# Mutating a minibinder against a Halogeometricum nucleotidyltransferase domain protein

The target is a nucleotidyltransferase domain-containing protein from an unclassified Halogeometricum, possibly just one domain of it.

Target sequence: MTGKSGKSPEEIAEITGGDIEEIRAAFESVRIIRAPENTDTEDIATHVRSIAARNDLTLDKVIVYGSVARQEATSESDVDLVVVSADFVDVGFHERAGGIYWEWDTDRYPVPDLIALTPEEFEQRRMREGDVVQIAAQQGLHF

Starting 91-residue binder: MLIKLTIEEVRAAAEVFLSDELVLGARVLVGEPKESEVGKLRGQPFIVVIKDPDSDDYLVYVVYPNKKGRAIIQPAHNLEAVEDDVEELLR

The two are predicted to dock like this:
Amino acid sequence: MTGKSGKSPEEIAEITGGDIEEIRAAFESVRIIRAPENTDTEDIATHVRSIAARNDLTLDKVIVYGSVARQEATSESDVDLVVVSADFVDVGFHERAGGIYWEWDTDRYPVPDLIALTPEEFEQRRMREGDVVQIAAQQGLHF
Amino acid sequence: MLIKLTIEEVRAAAEVFLSDELVLGARVLVGEPKESEVGKLRGQPFIVVIKDPDSDDYLVYVVYPNKKGRAIIQPAHNLEAVEDDVEELLR
């Protein structure tokens, strides 16, 4: 059995034969359901860096990418982020950004989706063709 | 409209996506927080593993607590990092 990243509500409805409206409602009930209050990328980056500072986390890079960075965000868009820090060395991949998720101001900013990398991981992944980190490095807004 | 959810409500909402038989389990990821690192570690994530009904595959999400009592759910961006935890849940 091979693991995959999660599926969209539409994909889940297709696979299960379930009611798309019920699946969407459940998906929205686990997220803050309202229009994004602030999609300003400089404000978002400042929010990230202020959280990092309070947690003694030194961020070498903050990159905002995806639909928010392209000014194509909808009320359902996450803000996609890459953060880079040497402090992530020897920290489990999905545990790295826990403090940022914990302190995220969900009343003001869109739900975050962070990829937290060491500097070495960032350099390796930004050179890989087709990697989302390459897209973020090339097309994202750097702060 | 503001929706505030507890961890139990997040799990219940995930089970509405799919029948109970498709939710294979949940596990807090490794690492107990130290008292001196409370601010860095309070957002300890856990995984939720769901059976993909169309294949031999499973779907892996990471759930991040937020201090305002709501959780943030994202797809797992590094499946290799949680492979052992997923394997244990599927046992």
């Amino acid at each position: 059995m091979t693991g995959k990243s999660g599926k969209s509500p539409e994909e889940i409805a297709e696979i299960t034969g379930g009611d798309i409206e019920e699946i969407r409602a459940a998906f929205e009930s686990v997220r803050i359901i309202r229009a994004p209050e602030n999609t300003d990328t400089e404000d978002i980056a400042t929010h990230v860096r202020s959280i990092a500072a309070r947690n003694d986390l030194t961020l070498d890079k903050v990159i905002v990418y995806g639909s928010v960075a392209r000014q194509e965000a909808t009320s359902e868009s996450d803000v996609d982020l890459v953060v880079v820090s040497a402090d992530f060395v020897d920290v489990g991949f999905h545990e790295r950004a826990g403090g940022i998720y914990w302190e995220w101001d969900t009343d003001r900013y869109p739900v975050p989706d962070l990829i937290a990398l060491t500097p070495e991981e960032f350099e390796q992944r930004r050179m890989r063709e087709g990697d989302v980190v390459q897209i973020a490095a090339q097309q994202g807004l750097h702060f | 409209m503001l929706i505030k959810l507890t961890i139990e409500e997040v799990r219940a909402a995930a089970e509405v996506f799919l029948s109970d038989e498709l939710v294979l389990g949940a596990r807090v990821l490794v690492g107990e927080p130290k008292e001196s690192e409370v601010g860095k570690l309070r957002g300890q994530p856990f995984i939720v593993v769901i059976k993909d009904p169309d294949s031999d595959d499973y779907l892996v999400y990471v759930v991040y607590p937020n201090k305002k009592g709501r959780a943030i759910i994202q797809p797992a961006h590094n499946l290799e990092a949680v492979e052992d935890d997923v394997e244990e849940l599927l046992r």

The starting site centers on the target's helical stretch from Phe93 to Trp102 and a strand carrying Pro112, Asp113 and Ile115, mixing aromatic surfaces with acidic groups. Every structure and outcome here comes from prediction, with nothing measured in a laboratory. Each design adds one mutation to the template, the best binder so far.

## E15M

Problem: What does E15M do in the binder's first helix?

Solution: Predicted binding is about unchanged. Glu15 has no steady contact, while methionine packs against target Ala26. The binder shifts, gaining contacts near the target's N-terminus but losing packing on Asp113, and the template stays.

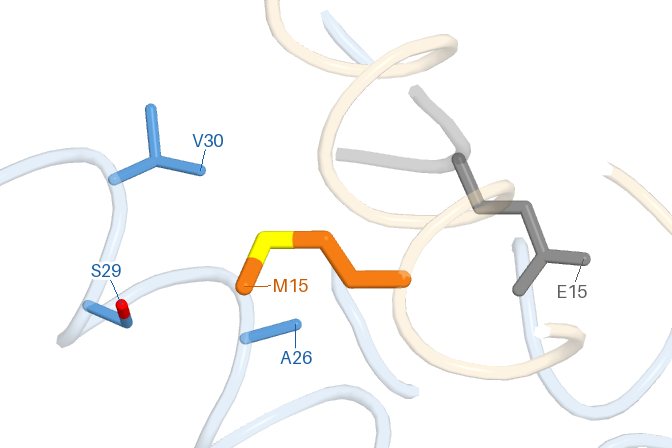
E15M near target Ala26, Ser29 and Val30, with the old side chain gray, the new orange and target residues blue. Each close-up shows one of several predicted models, with close polar atoms joined by dashes; the discussion ignores those that don't recur across predictions.

## P53K

Problem: Does P53K, in a binder loop, matter?

Solution: This design should bind much like the template. The pose moves and packing on target Asp113 disappears, but neither proline nor lysine engages the target steadily.

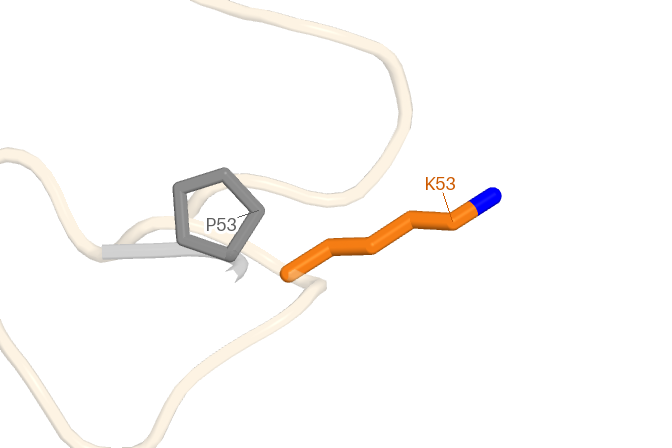
P53K, with no target residue near enough to draw.

## L29W

Problem: How does L29W fare on the binder's first strand?

Solution: No real change in binding is expected. Leu29 packs against target His94, whereas the larger tryptophan finds no lasting partner. Packing on Asp113 also goes, so both contacts seem dispensable.

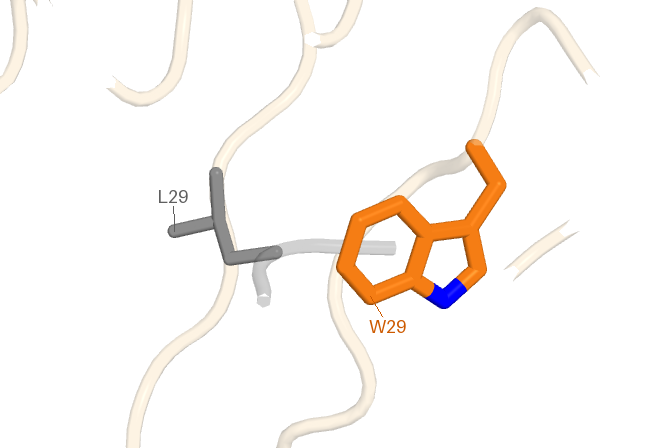
L29W, with no target residue in drawing range.

## D52L

Problem: What if D52L makes a binder loop more hydrophobic?

Solution: Expected strength stays level. Unlike the aspartate, leucine rests on target Ile15, but the pose shifts and packing on Asp113 is lost.

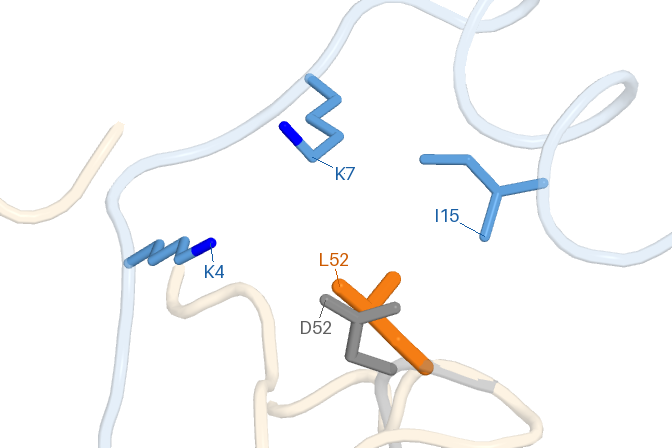
D52L beside target Lys4, Lys7 and Ile15.

## Q74K

Problem: What comes of Q74K on the binder's fifth strand?

Solution: It is expected to be a weaker binder. Lysine turns glutamine's hydrogen bond with target Asp78 into a salt bridge, keeping the bond to Pro112's backbone and the packing on Asp113. The contacts do not explain the decline, though burying a charge can be costly.

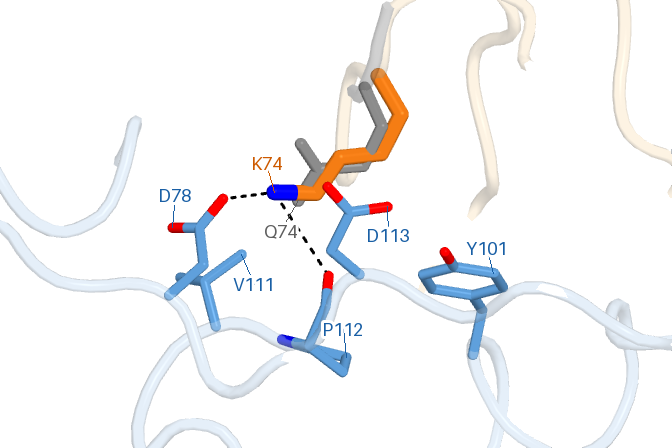
Q74K among target Asp78, Tyr101, Val111, Pro112 and Asp113.

## L41A

Problem: What follows when L41A trims the binder's third strand?

Solution: The design is expected to be a far stronger binder and becomes the template. Neither side chain contacts the target steadily, so the effect is probably indirect. The pose shifts, bringing binder Glu8 against target Glu22, and binder Ala12 against Glu22 and Ile23.

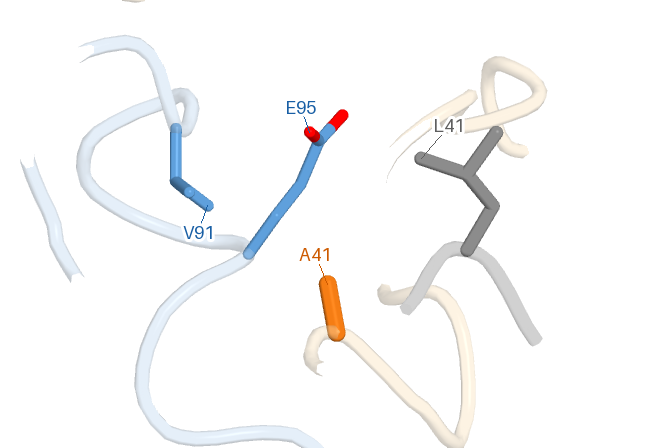
L41A near target Val91 and Glu95.

## F17A

Problem: With L41A in place, what does F17A do in the binder's first helix?

Solution: A far weaker binder is expected. Phe17 packs on target Met1 and Thr2, while alanine only grazes Ile12, Ile23 and Phe27. The binder moves and loses its Glu8 and Ala12 contacts, suggesting that the ring helps position this helix.

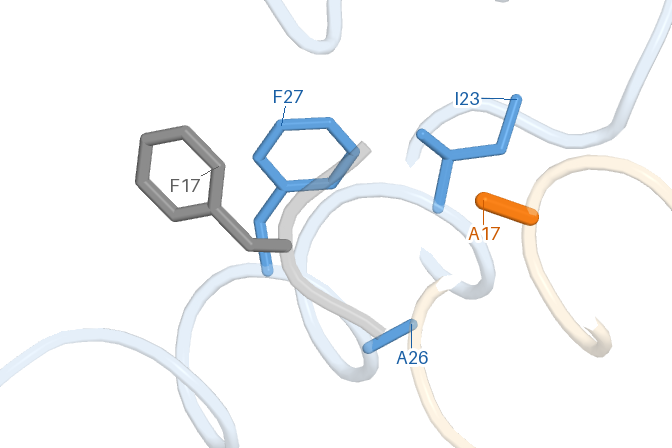
F17A facing target Ile23, Ala26 and Phe27.

## Y64R

Problem: How does Y64R affect the binder's fourth strand?

Solution: Binding is predicted to weaken. Like tyrosine, arginine hydrogen-bonds to the backbone of target His94 and packs on Tyr101, but binder Asn78 loses its backbone bond to His94. A rigid ring may support this arrangement better than a flexible, charged chain.

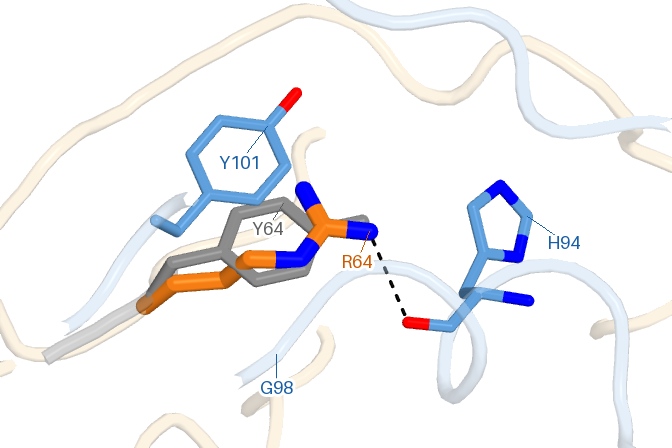
Y64R with target His94, Gly98 and Tyr101.

## E8N

Problem: What happens when E8N removes a charge from the binder's first helix?

Solution: The design is expected to match the template, which stays. Asparagine packs against target Glu22 just as glutamate does, with no evident reward for removing the like charge.

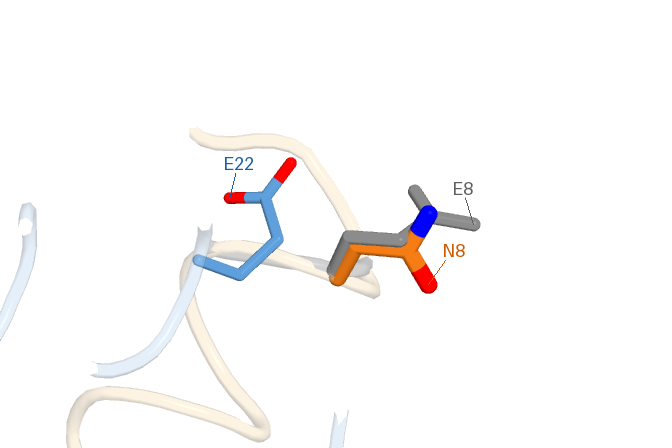
E8N next to target Glu22.

## E8K

Problem: And if E8K reverses that charge?

Solution: Predicted strength again holds steady. Lysine packs on target Glu22 without forming a salt bridge, so charge seems unimportant here.

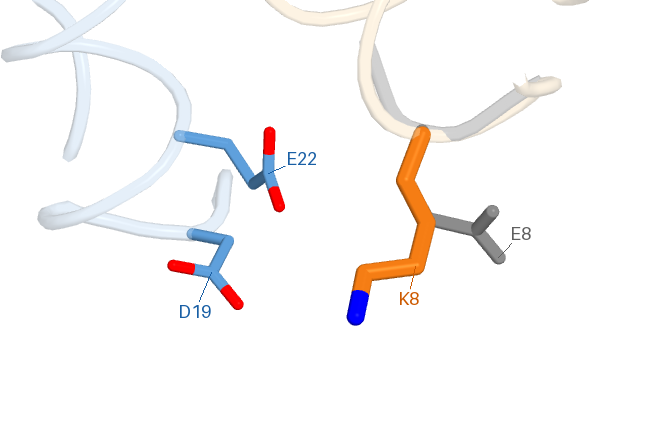
E8K near target Asp19 and Glu22.

## F17S

Problem: How does F17S, a small polar substitution in the same helix, perform?

Solution: This one is expected to be a weaker binder. Serine gives up phenylalanine's packing on target Met1 and Thr2, and the shifted pose loses contacts with Glu22 and Ile23. As with alanine, missing bulk is the likely cause.

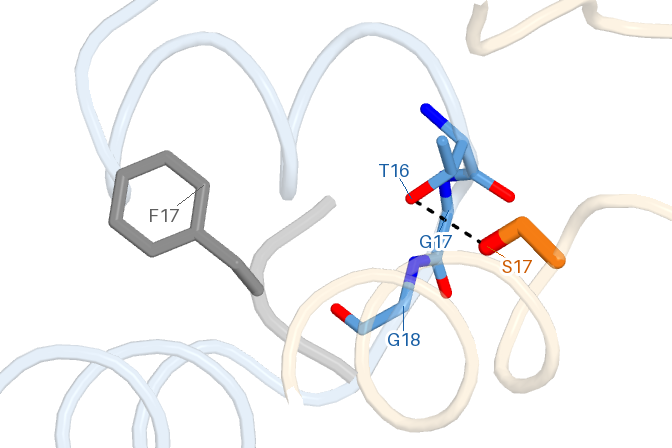
F17S near target Thr16, Gly17 and Gly18.

## A76K

Problem: What does A76K do in the loop after the binder's fifth strand?

Solution: Expected binding is much weaker. Ala76 brushes target His94, while lysine makes no stable contact. The binder repositions, gaining packing on Phe93 but losing packing on Glu22 and a hydrogen bond to Thr16. There may be little room for a long, charged side chain.

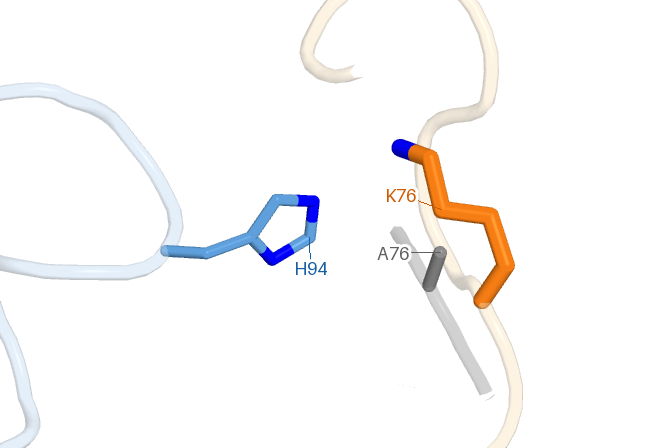
A76K beside target His94.

## E9M

Problem: What is the effect of E9M in the binder's first helix?

Solution: The prediction is for a weaker binder. Glu9 only skims target Glu22, whereas methionine packs on Val30. The pose changes, and new contacts with the target's Met1, Lys4 and Ile15 apparently fail to offset those lost at Glu22 and Ile23.

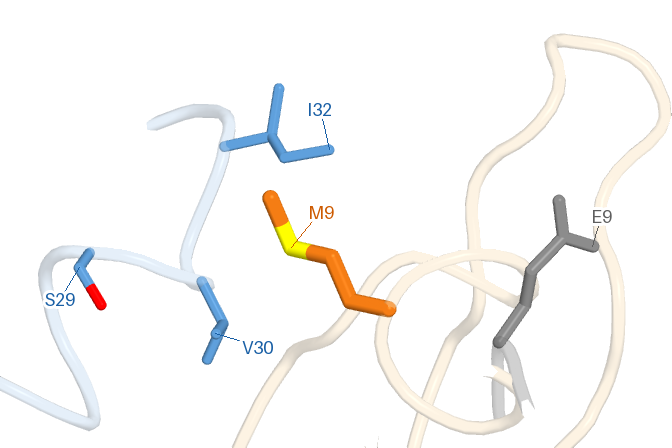
E9M near target Ser29, Val30 and Ile32.

## H77I

Problem: How does the binder loop mutation H77I fare?

Solution: It is expected to bind more weakly. Isoleucine preserves histidine's packing on target Phe93 and Ile115, but the hydrogen bond to Asp113 goes, as does the one from the binder's backbone to His94. Packing alone seems insufficient.

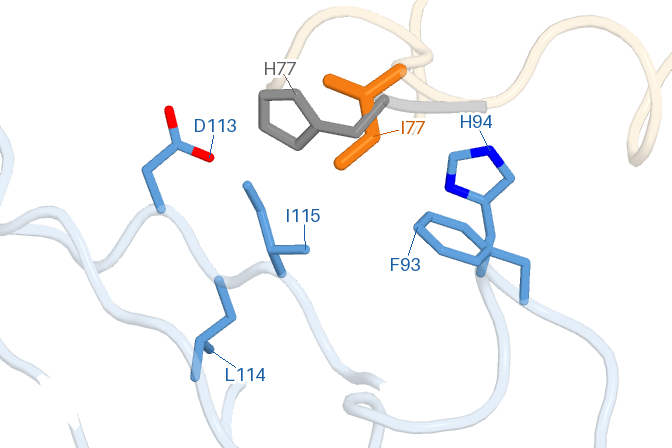
H77I among target Phe93, His94, Asp113, Leu114 and Ile115.

## H77R

Problem: What about H77R at the same position?

Solution: A weaker binder is expected here too. Arginine keeps the contacts with target Phe93 and His94 and forms a salt bridge with Asp113, but loses Ile115. Histidine probably suits this spot by combining compact packing with hydrogen bonding.

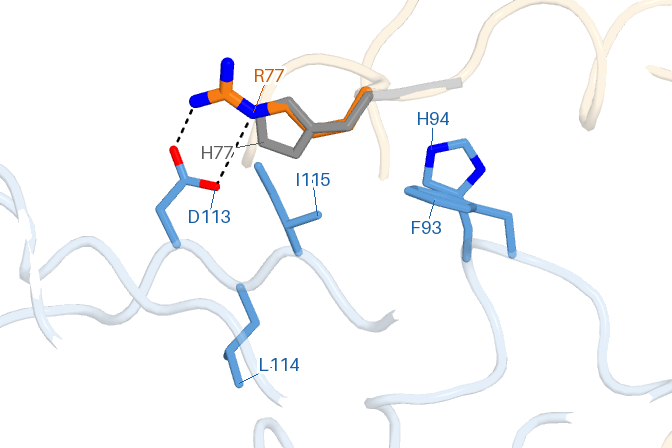
H77R with target Phe93, His94, Asp113, Leu114 and Ile115.

## P45F

Problem: What does P45F bring to the binder's third strand?

Solution: It is expected to be a stronger binder and becomes the template. Proline packs on target Glu95, while phenylalanine covers His94 as well, and binder Ser36 now engages Glu95 and Gly98. These gains appear to outweigh the loss of binder Glu8's packing and of Asn66's hydrogen bonds to the backbone of target Tyr101 and Trp102.

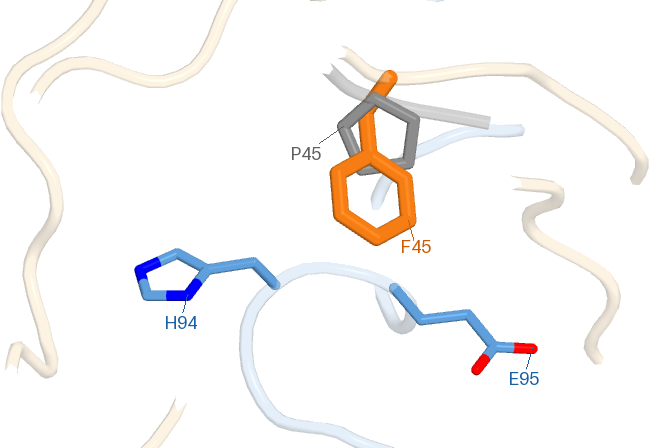
P45F against target His94 and Glu95.

## The resulting design

The best design carries L41A and P45F. It is expected to be a far stronger binder than the start, with a confidently predicted interface.

Final sequence: MLIKLTIEEVRAAAEVFLSDELVLGARVLVGEPKESEVGKARGQFFIVVIKDPDSDDYLVYVVYPNKKGRAIIQPAHNLEAVEDDVEELLR

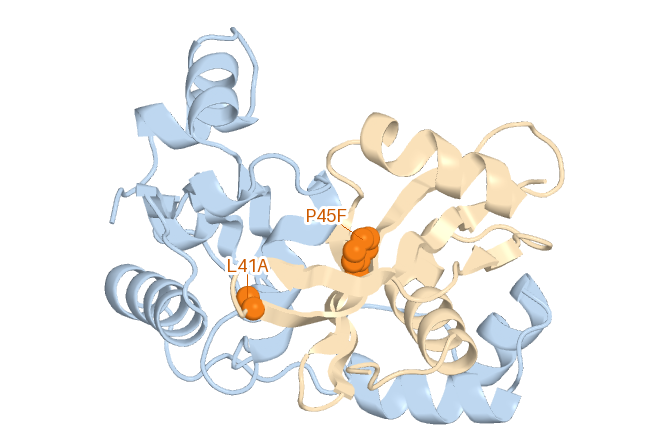
The final complex, target pale blue and binder pale orange, with mutated side chains as orange spheres.

## What this target wants

The predictions favor a binder gathered around target His94, with aromatic rings at binder positions 45 and 64 and a small alanine at 76. Binder His77 suits the mixed surface of target Phe93, Ile115 and Asp113, while neutral Gln74 serves Asp78 and Pro112. Binder residues 65 to 67 lie against target Trp102, though no mutation tests them.

The favored pose also sets the binder's first helix against target Glu22 and Ile23, apparently helped by a small residue at binder position 41 and a bulky one at 17. Position 8 tolerates either charge.

The predictions discourage shrinking binder Phe17, putting methionine at 9 or isoleucine at 77, and placing long, positive side chains at 64, 74, 76 or 77, even where a salt bridge forms.